# Minibinder Recognition of a YolD-like Protein from a Planctomycetota Bacterium

An arginine projecting from a helix was the most distinctive residue of the site examined on this YolD-like family protein from a Planctomycetota bacterium. Beside it lay strands and loops bearing threonines, aliphatic residues and glutamates. All structures and binding outcomes described here came from computation, with no experimental measurement behind them.

Target sequence: MVRLADNDPDLTEQIQKLMQRLREARTQPNVQLAFRDGRRLVGAITFVERLGTGRLINVEEEFALDFNIYDLETVDFP

Starting minibinder, 90 residues: SSIKDKFKEIADVLKKIKGLSDKTEDEIKNIVKEVAKEKVGIDFDEDPSYFILVYVKKNGDIRILLKYVNYYEDEDEPDYAEVIYIPKPQ

In silico complex, binder last:
């Protein structure tokens, strides 16, 4: 379980929504992750809910990136 | 054996197959499915936990993603993905 930010109910709700989206995204081939630093990257993901960590893998672009749920703004997929 | 060990075994077999660079992505996908079922008992067509993507570059290099999703988080097998790279023979 990802630890929630103390005394910030808006951040808590955002992380809970991201958590739900990541659970659903685990079965999708083309997940778009928007990061807080402005990056937008696409690929298949793995995600470990207990740690809040995952990996984004794009085989076509030869790209892989480890991420933390706190790095993300959005998780989108078709 | 673990999912990681099973995917590694599939990769080792695939790297020994000659002529893959002459095949379509669909043909390569079918070969991967056959190897998985025969060698490690994974059936990509029947088991929704397993995923495969195949990409063949214009130069003939092949990239294959094998992925496992752990739907029942009470197991010791987390989500796992392995990318298999098979360069075109020189």
């Amino acid at each position: 379980m990802v630890r929630l930010a103390d005394n910030d109910p808006d951040l808590t709700e955002q992380i809970q929504k991201l958590m739900q989206r990541l659970r659903e995204a685990r079965t999708q081939p083309n997940v778009q992750l928007a990061f807080r630093d402005g990056r937008r990257l696409v690929g298949a993901i793995t995600f470990v809910e207990r740690l809040g960590t995952g990996r984004l893998i794009n085989v076509e672009e030869e790209f892989a990136l480890d991420f933390n749920i706190y790095d993300l703004e959005t998780v989108d997929f078709p | 054996s673990s999912i990681k060990d099973k995917f590694k075994e599939i990769a080792d077999v695939l790297k020994k197959i000659k002529g893959l660079s002459d095949k379509t992505e669909d043909e390569i996908k079918n070969i991967v499915k056959e190897v998985a079922k025969e060698k490690v008992g994974i059936d990509f067509d029947e088991d929704p936990s397993y995923f495969i993507l195949v990409y063949v570059k214009k130069n003939g290099d092949i990239r294959i993603l094998l992925k496992y999703v752990n739907y029942y988080e009470d197991e010791d097998e987390p989500d796992y993905a392995e990318v298999i790279y098979i360069p075109k023979p020189q």

The starting binder met the site with three strands and a loop, and the loop approached the arginine, target R26. Each variant was made from, and compared with, the best design up to that point, called the parent sequence. All substitutions refer to the binder.

## The binder loop and the R26 helix

The model suggested that N70->D/E75->P raised affinity for the target. Loop position 70 hydrogen-bonded to target R26 through its backbone both before and after, although aspartate added a negative charge near the arginine. Proline, which may have stiffened the loop, grazed target R50 where glutamate had made no lasting contact, and binder E73 came to rest against target E49. The two effects could not be separated, and both substitutions were carried forward.

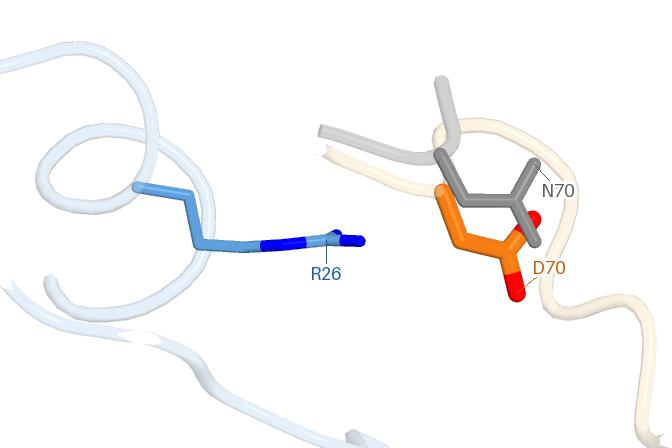
N70->D beside target R26, with the old side chain in gray, the new one in orange and target residues in blue. Here and below, any dashes link polar atoms that lie close in one sampled model; the discussion ignores those that don't recur across predictions.

Predicted affinity increased following Y50->F/Y71->F. Position 50, on the first strand, had no stable target contact in either form, while loop position 71 lay against target T27 with or without its hydroxyl. Binder E73 lost its contact with target E49, possibly easing repulsion between the acids, but the contacts offered no clear explanation. This pair also joined the parent sequence.

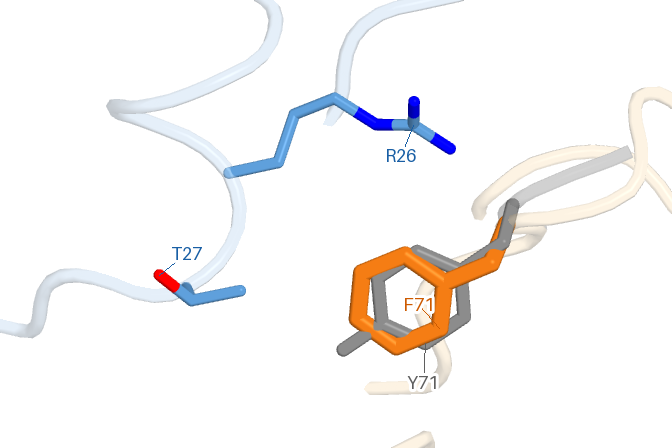
Y71->F with target R26 and T27.

With F51->I/D70->L engineered in, the binder was expected to be a far looser partner. In the parent sequence, F51 on the first strand covered target T27 and the D70 backbone bonded to target R26. The variant could not be placed reliably, so the costs of losing the ring and losing the acid remained unresolved.

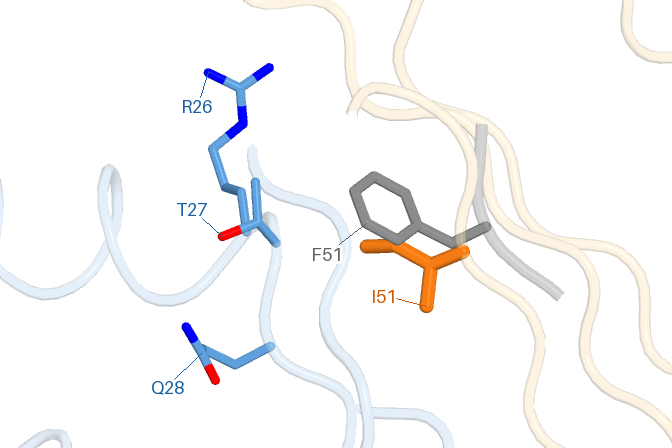
F51->I near target R26, T27 and Q28.

## The center of the interface

In simulations, the D79->T/A81->I variant bound much less favorably, and no dependable complex emerged. Binder loop residue D79 had formed a salt bridge with target R26, leaned on T46 and F47, and hydrogen-bonded to the F47 backbone. Threonine could not supply that charge, and isoleucine may have crowded the third strand, where binder A81 had just reached target T46 and I57.

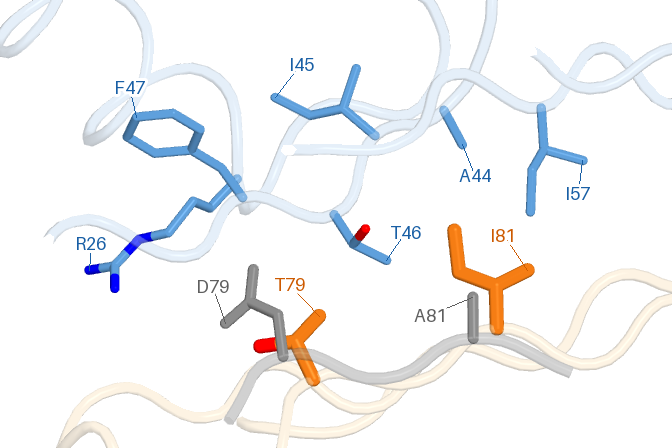
D79->T/A81->I among target R26, T46, F47 and I57.

With F51->I/V69->A, the modelled hold on the target loosened sharply. Binder I51 still met target T27, and A69 in the loop still met target R26. Binder K67 and D79 gained packing against target I45 and R26, respectively, while binder R63 lost it against V59. The smaller side chains perhaps covered the helix less completely.

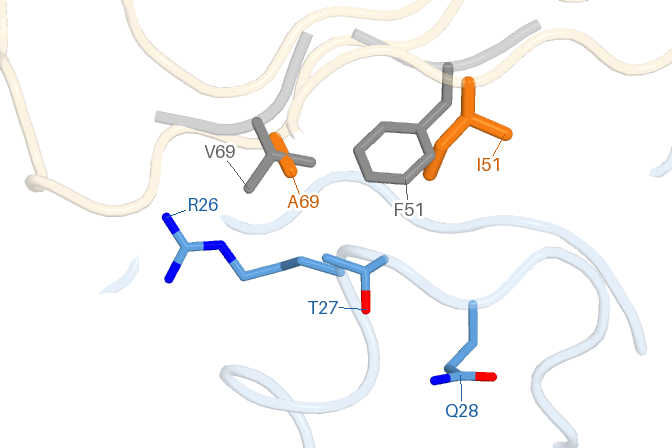
F51->I/V69->A facing target R26, T27 and Q28.

Predicted engagement of the target by the L65->E/A81->S variant waned greatly, leaving its placement uncertain. Binder L65, on the second strand, had made a hydrophobic contact with target I57, which A81 also brushed. A charge and a hydroxyl would plausibly be costly to bury against this aliphatic surface.

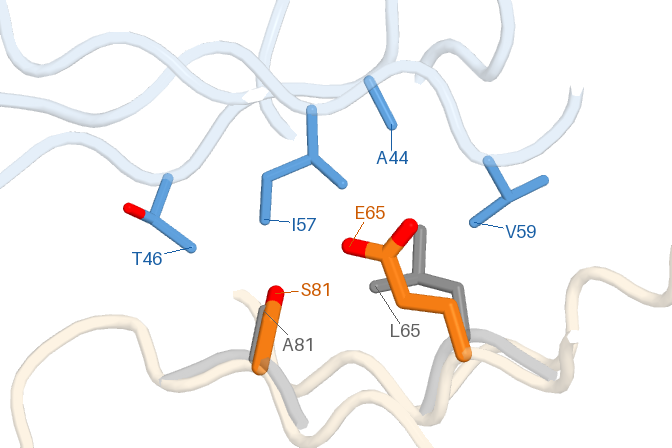
L65->E/A81->S laid onto the earlier design's pose, near target A44, T46, I57 and V59.

The model suggested that K67->M/D74->V left affinity far lower, with no trustworthy binding arrangement. From the second strand, binder K67 had hydrogen-bonded to the backbone at target R26 and I45 while lying along T46. Methionine has similar reach but cannot donate those bonds. Because loop residue D74 had no persistent target contact, the lysine was the likelier loss, although this was not isolated.

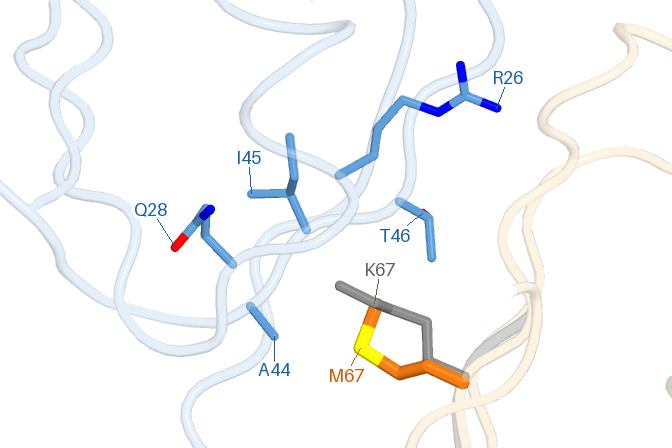
K67->M near target R26, I45 and T46.

## The surface around T27 and P29

Computed affinity increased following L53->Q. On the first strand, leucine had simply rested against target P29, whereas glutamine hydrogen-bonded to its backbone. Since proline has no backbone NH, the partner was presumably its carbonyl, which an amide can satisfy and leucine cannot. The substitution was retained in the parent sequence.

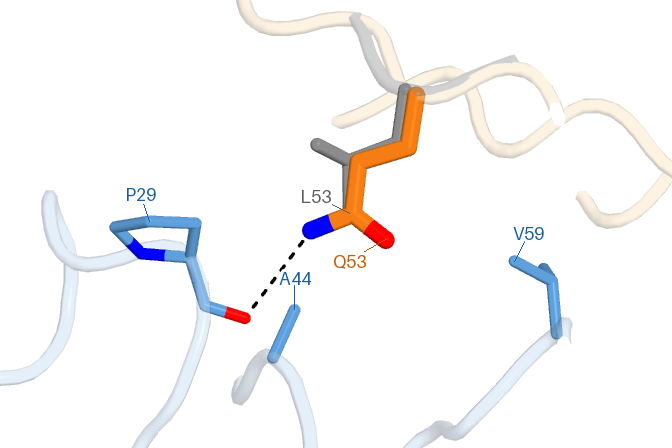
L53->Q with target P29, A44 and V59.

Introducing F71->E was predicted to make the binder a much looser partner. The loop phenylalanine had lain against target T27, and glutamate kept no regular contact with the target. Together with the earlier tyrosine, this suggested that the position needed a broad packing surface more than a negative charge near target R26.

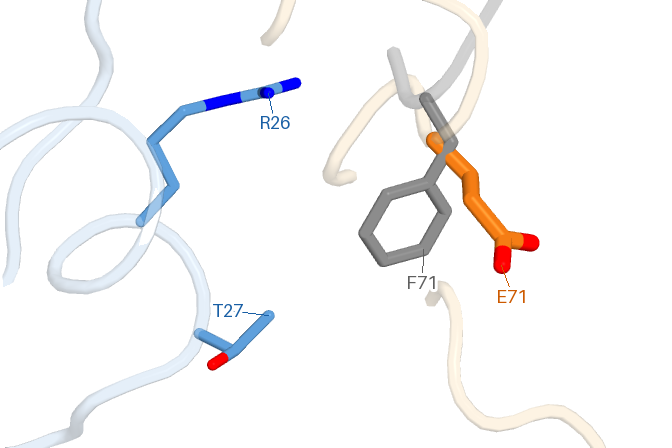
F71->E beside target R26 and T27.

The F51->L/D79->E variant bound far less favorably in simulations. Leucine still reached target T27. Glutamate preserved the salt bridge to target R26, the contact with T46 and the bond to the F47 backbone, but exchanged packing against F47 for packing against R26. Such modest changes explained little, although the longer acid may have strained the loop, or leucine may have replaced the ring poorly.

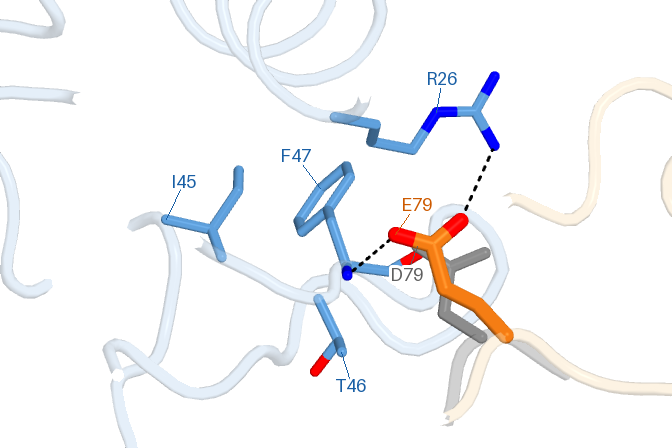
D79->E among target R26, I45, T46 and F47.

## The V59–E62 edge and the R26 flank

With K57->E/V83->T, the predicted hold loosened markedly and the binder adopted a different pose. K57, on the first strand, had only skimmed target E62 in the parent sequence, while V83, on the third, had sat against target V59. Neither replacement maintained contact. Repulsion from the target's glutamates and a polar group beside its valine could each have contributed.

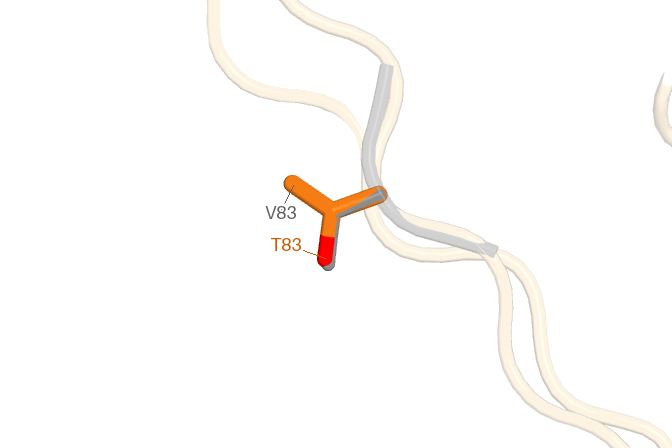
V83->T with the old binder laid onto the new pose, where no target residue is close enough to be drawn.

Modelled engagement by the V69->I/D70->N variant waned. Loop position 69 still lay against target R26, and the backbone bond from position 70 to that arginine survived. The contacts therefore did not explain the decline, though a loss of charge attraction on returning to asparagine would agree with the first variant.

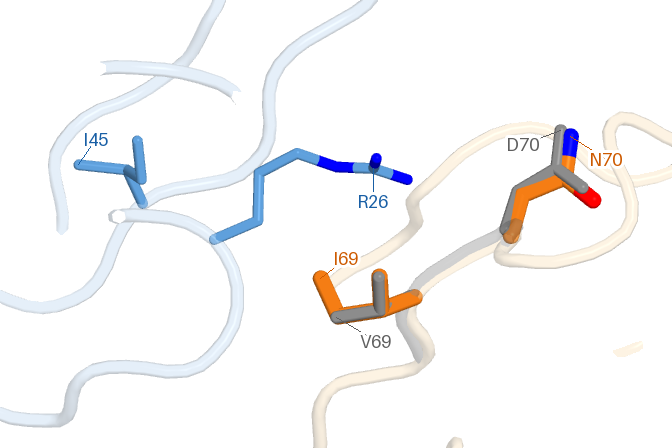
V69->I/D70->N near target R26 and I45.

The model suggested that V83->F lowered affinity. Like valine, phenylalanine contacted target V59 from the third strand, and binder R63 gained hydrogen bonds to the backbone of target V59 and E60. These additions brought no net benefit, perhaps because the ring fitted less well than a compact side chain.

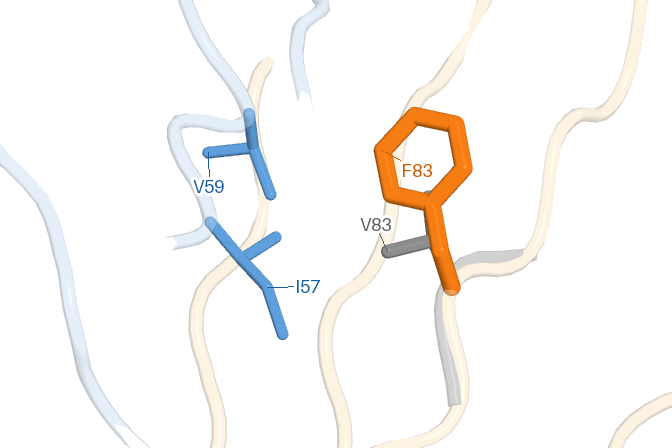
V83->F beside target I57 and V59.

Predicted affinity decreased following K57->N. Both residues made only glancing contact with target E62, so packing did not account for the difference. The lysine on the first strand probably offered longer-range attraction to this acidic edge, a reading also consistent with the earlier glutamate.

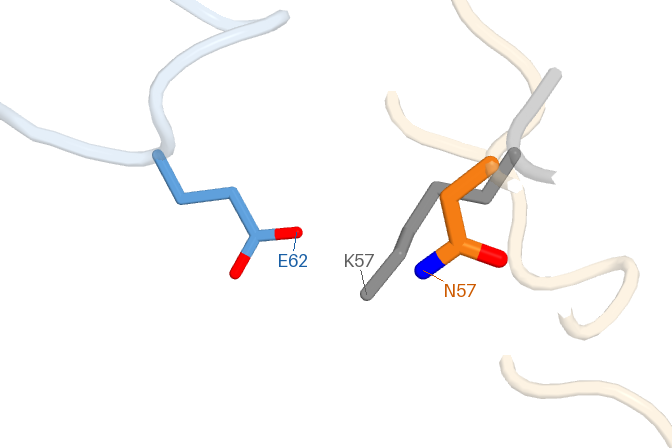
K57->N opposite target E62.

A binder carrying F51->L/Y55->A was expected to be a looser partner. Leucine again contacted target T27. On the same strand, tyrosine had lain against target E60, and alanine touched both V59 and E60. Binder K57 gained a bond to the target E60 backbone, but binder E25 came close to that residue's like charge. This repulsion or the loss of either ring might have been responsible.

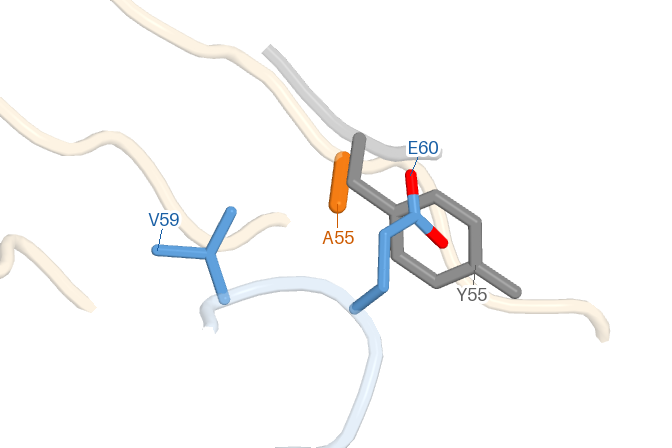
Y55->A with target V59 and E60.

## The target backbone and the neighboring glutamates

In simulations, the K67->Q/D79->I variant bound far less favorably and had no credible docked position. It removed both the lysine that bonded to the backbone of target R26 and I45 and the aspartate that linked the R26 side chain to the F47 backbone. Glutamine is shorter than lysine and uncharged, and the isoleucine side chain cannot hydrogen-bond, so the central polar network was probably disrupted.

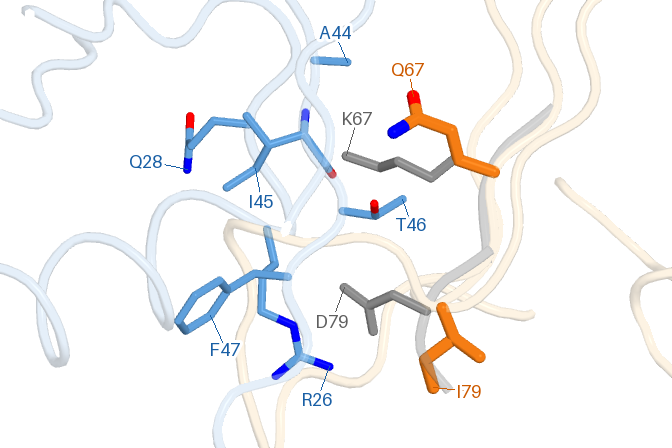
K67->Q/D79->I laid onto the earlier design's pose, near target R26, I45, T46 and F47.

With Y55->R/K67->W, the computed hold loosened greatly. Arginine replaced the tyrosine's packing against target E60 with a salt bridge. Tryptophan kept a bond to the target R26 backbone and reached P29 and A44, but gave up the lysine's I45 bond and T46 contact. The new interactions apparently did not repay those lost.

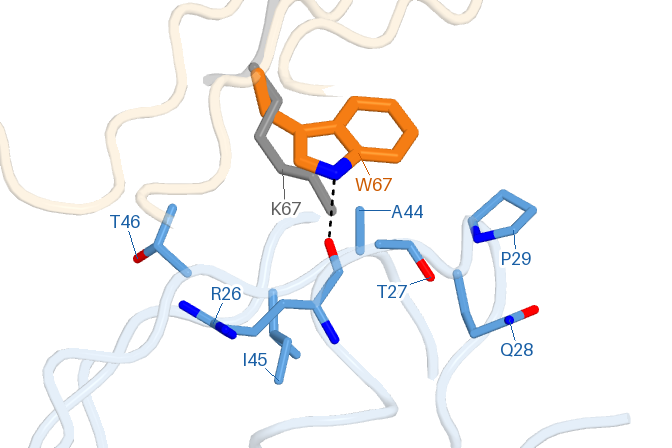
K67->W among target R26, P29, A44, I45 and T46.

Predicted engagement by the Q53->Y/Y55->R variant waned steeply. Tyrosine rested against target P29 without the glutamine's backbone bond, while arginine both contacted target E60 and paired with its charge. Packing against target V59 passed from binder R63 to L65. The missing P29 bond was a plausible cause, but R55, present in the preceding variant too, could not be excluded.

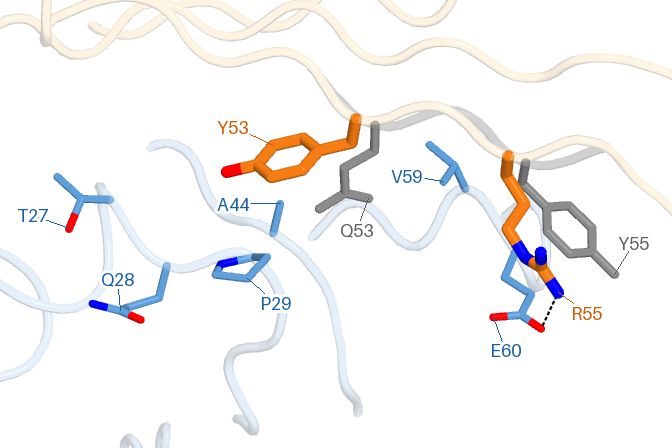
Q53->Y/Y55->R near target P29, V59 and E60.

The model suggested that F51->I/R63->Q left affinity much lower. Isoleucine kept contact with target T27. On the second strand, arginine had lain across target V59 and E62 and formed a salt bridge with the latter, whereas glutamine scarcely reached either. Binder K67 also lost contact with target T46. Losing the ion pair probably mattered, though the change at position 51 confounded that interpretation.

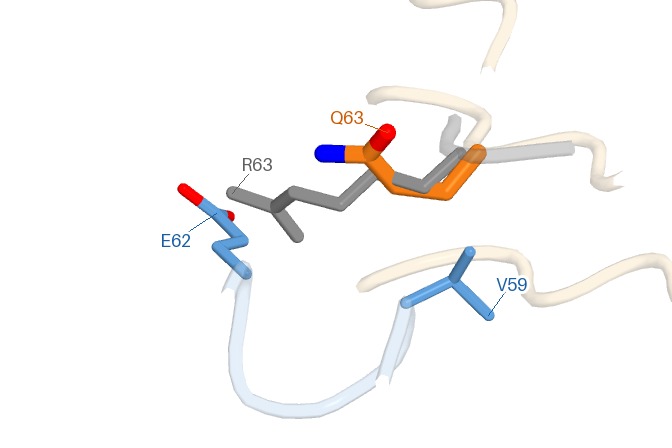
R63->Q beside target V59 and E62.

## Requirements of the site

The best design overall combined Y50->F, L53->Q, N70->D, Y71->F and E75->P. Its interface was modelled with confidence, and it was predicted to bind far better than the starting sequence.

Final sequence: SSIKDKFKEIADVLKKIKGLSDKTEDEIKNIVKEVAKEKVGIDFDEDPSFFIQVYVKKNGDIRILLKYVDFYEDPDEPDYAEVIYIPKPQ

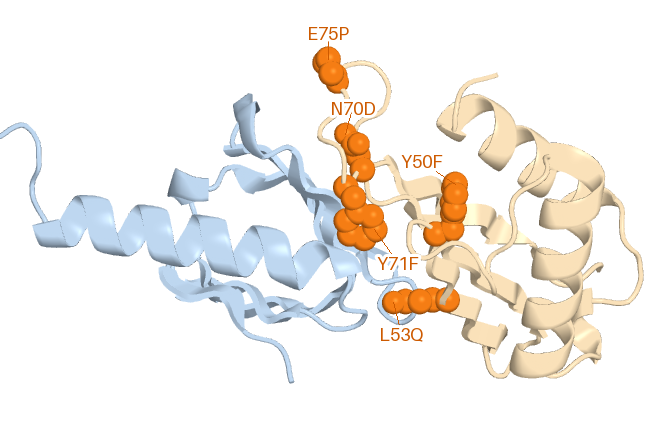
The whole final complex, with the target in pale blue, the binder in pale orange and side chains that differ from the start as orange spheres.

At the center, the predictions favored a short acid at binder position 79, joining target R26 to the F47 backbone, and lysine at 67, bonding to the backbone of target R26 and I45. Binder V69 and D70 completed the surroundings of the arginine. Target T27 was best served by aromatic rings at binder positions 51 and 71, and target P29 by a hydrogen-bonding glutamine at 53. Aliphatic binder residues L65 and V83 suited target I57 and V59, with a small alanine at 81. Along the acidic edge, the predictions favored binder Y55 against target E60, and positive charges at 57 and 63 facing E62.

Single substitutions argued against glutamate at binder position 71, a bulky ring at 83 and neutral asparagine at 57. Less directly, paired substitutions argued against replacing F51, K67 or D79, or placing polar groups against target I57 and V59. Additional hydrogen bonds or salt bridges did not by themselves improve predicted binding, and the calculations favored designs that preserved the central polar network and the packing around it.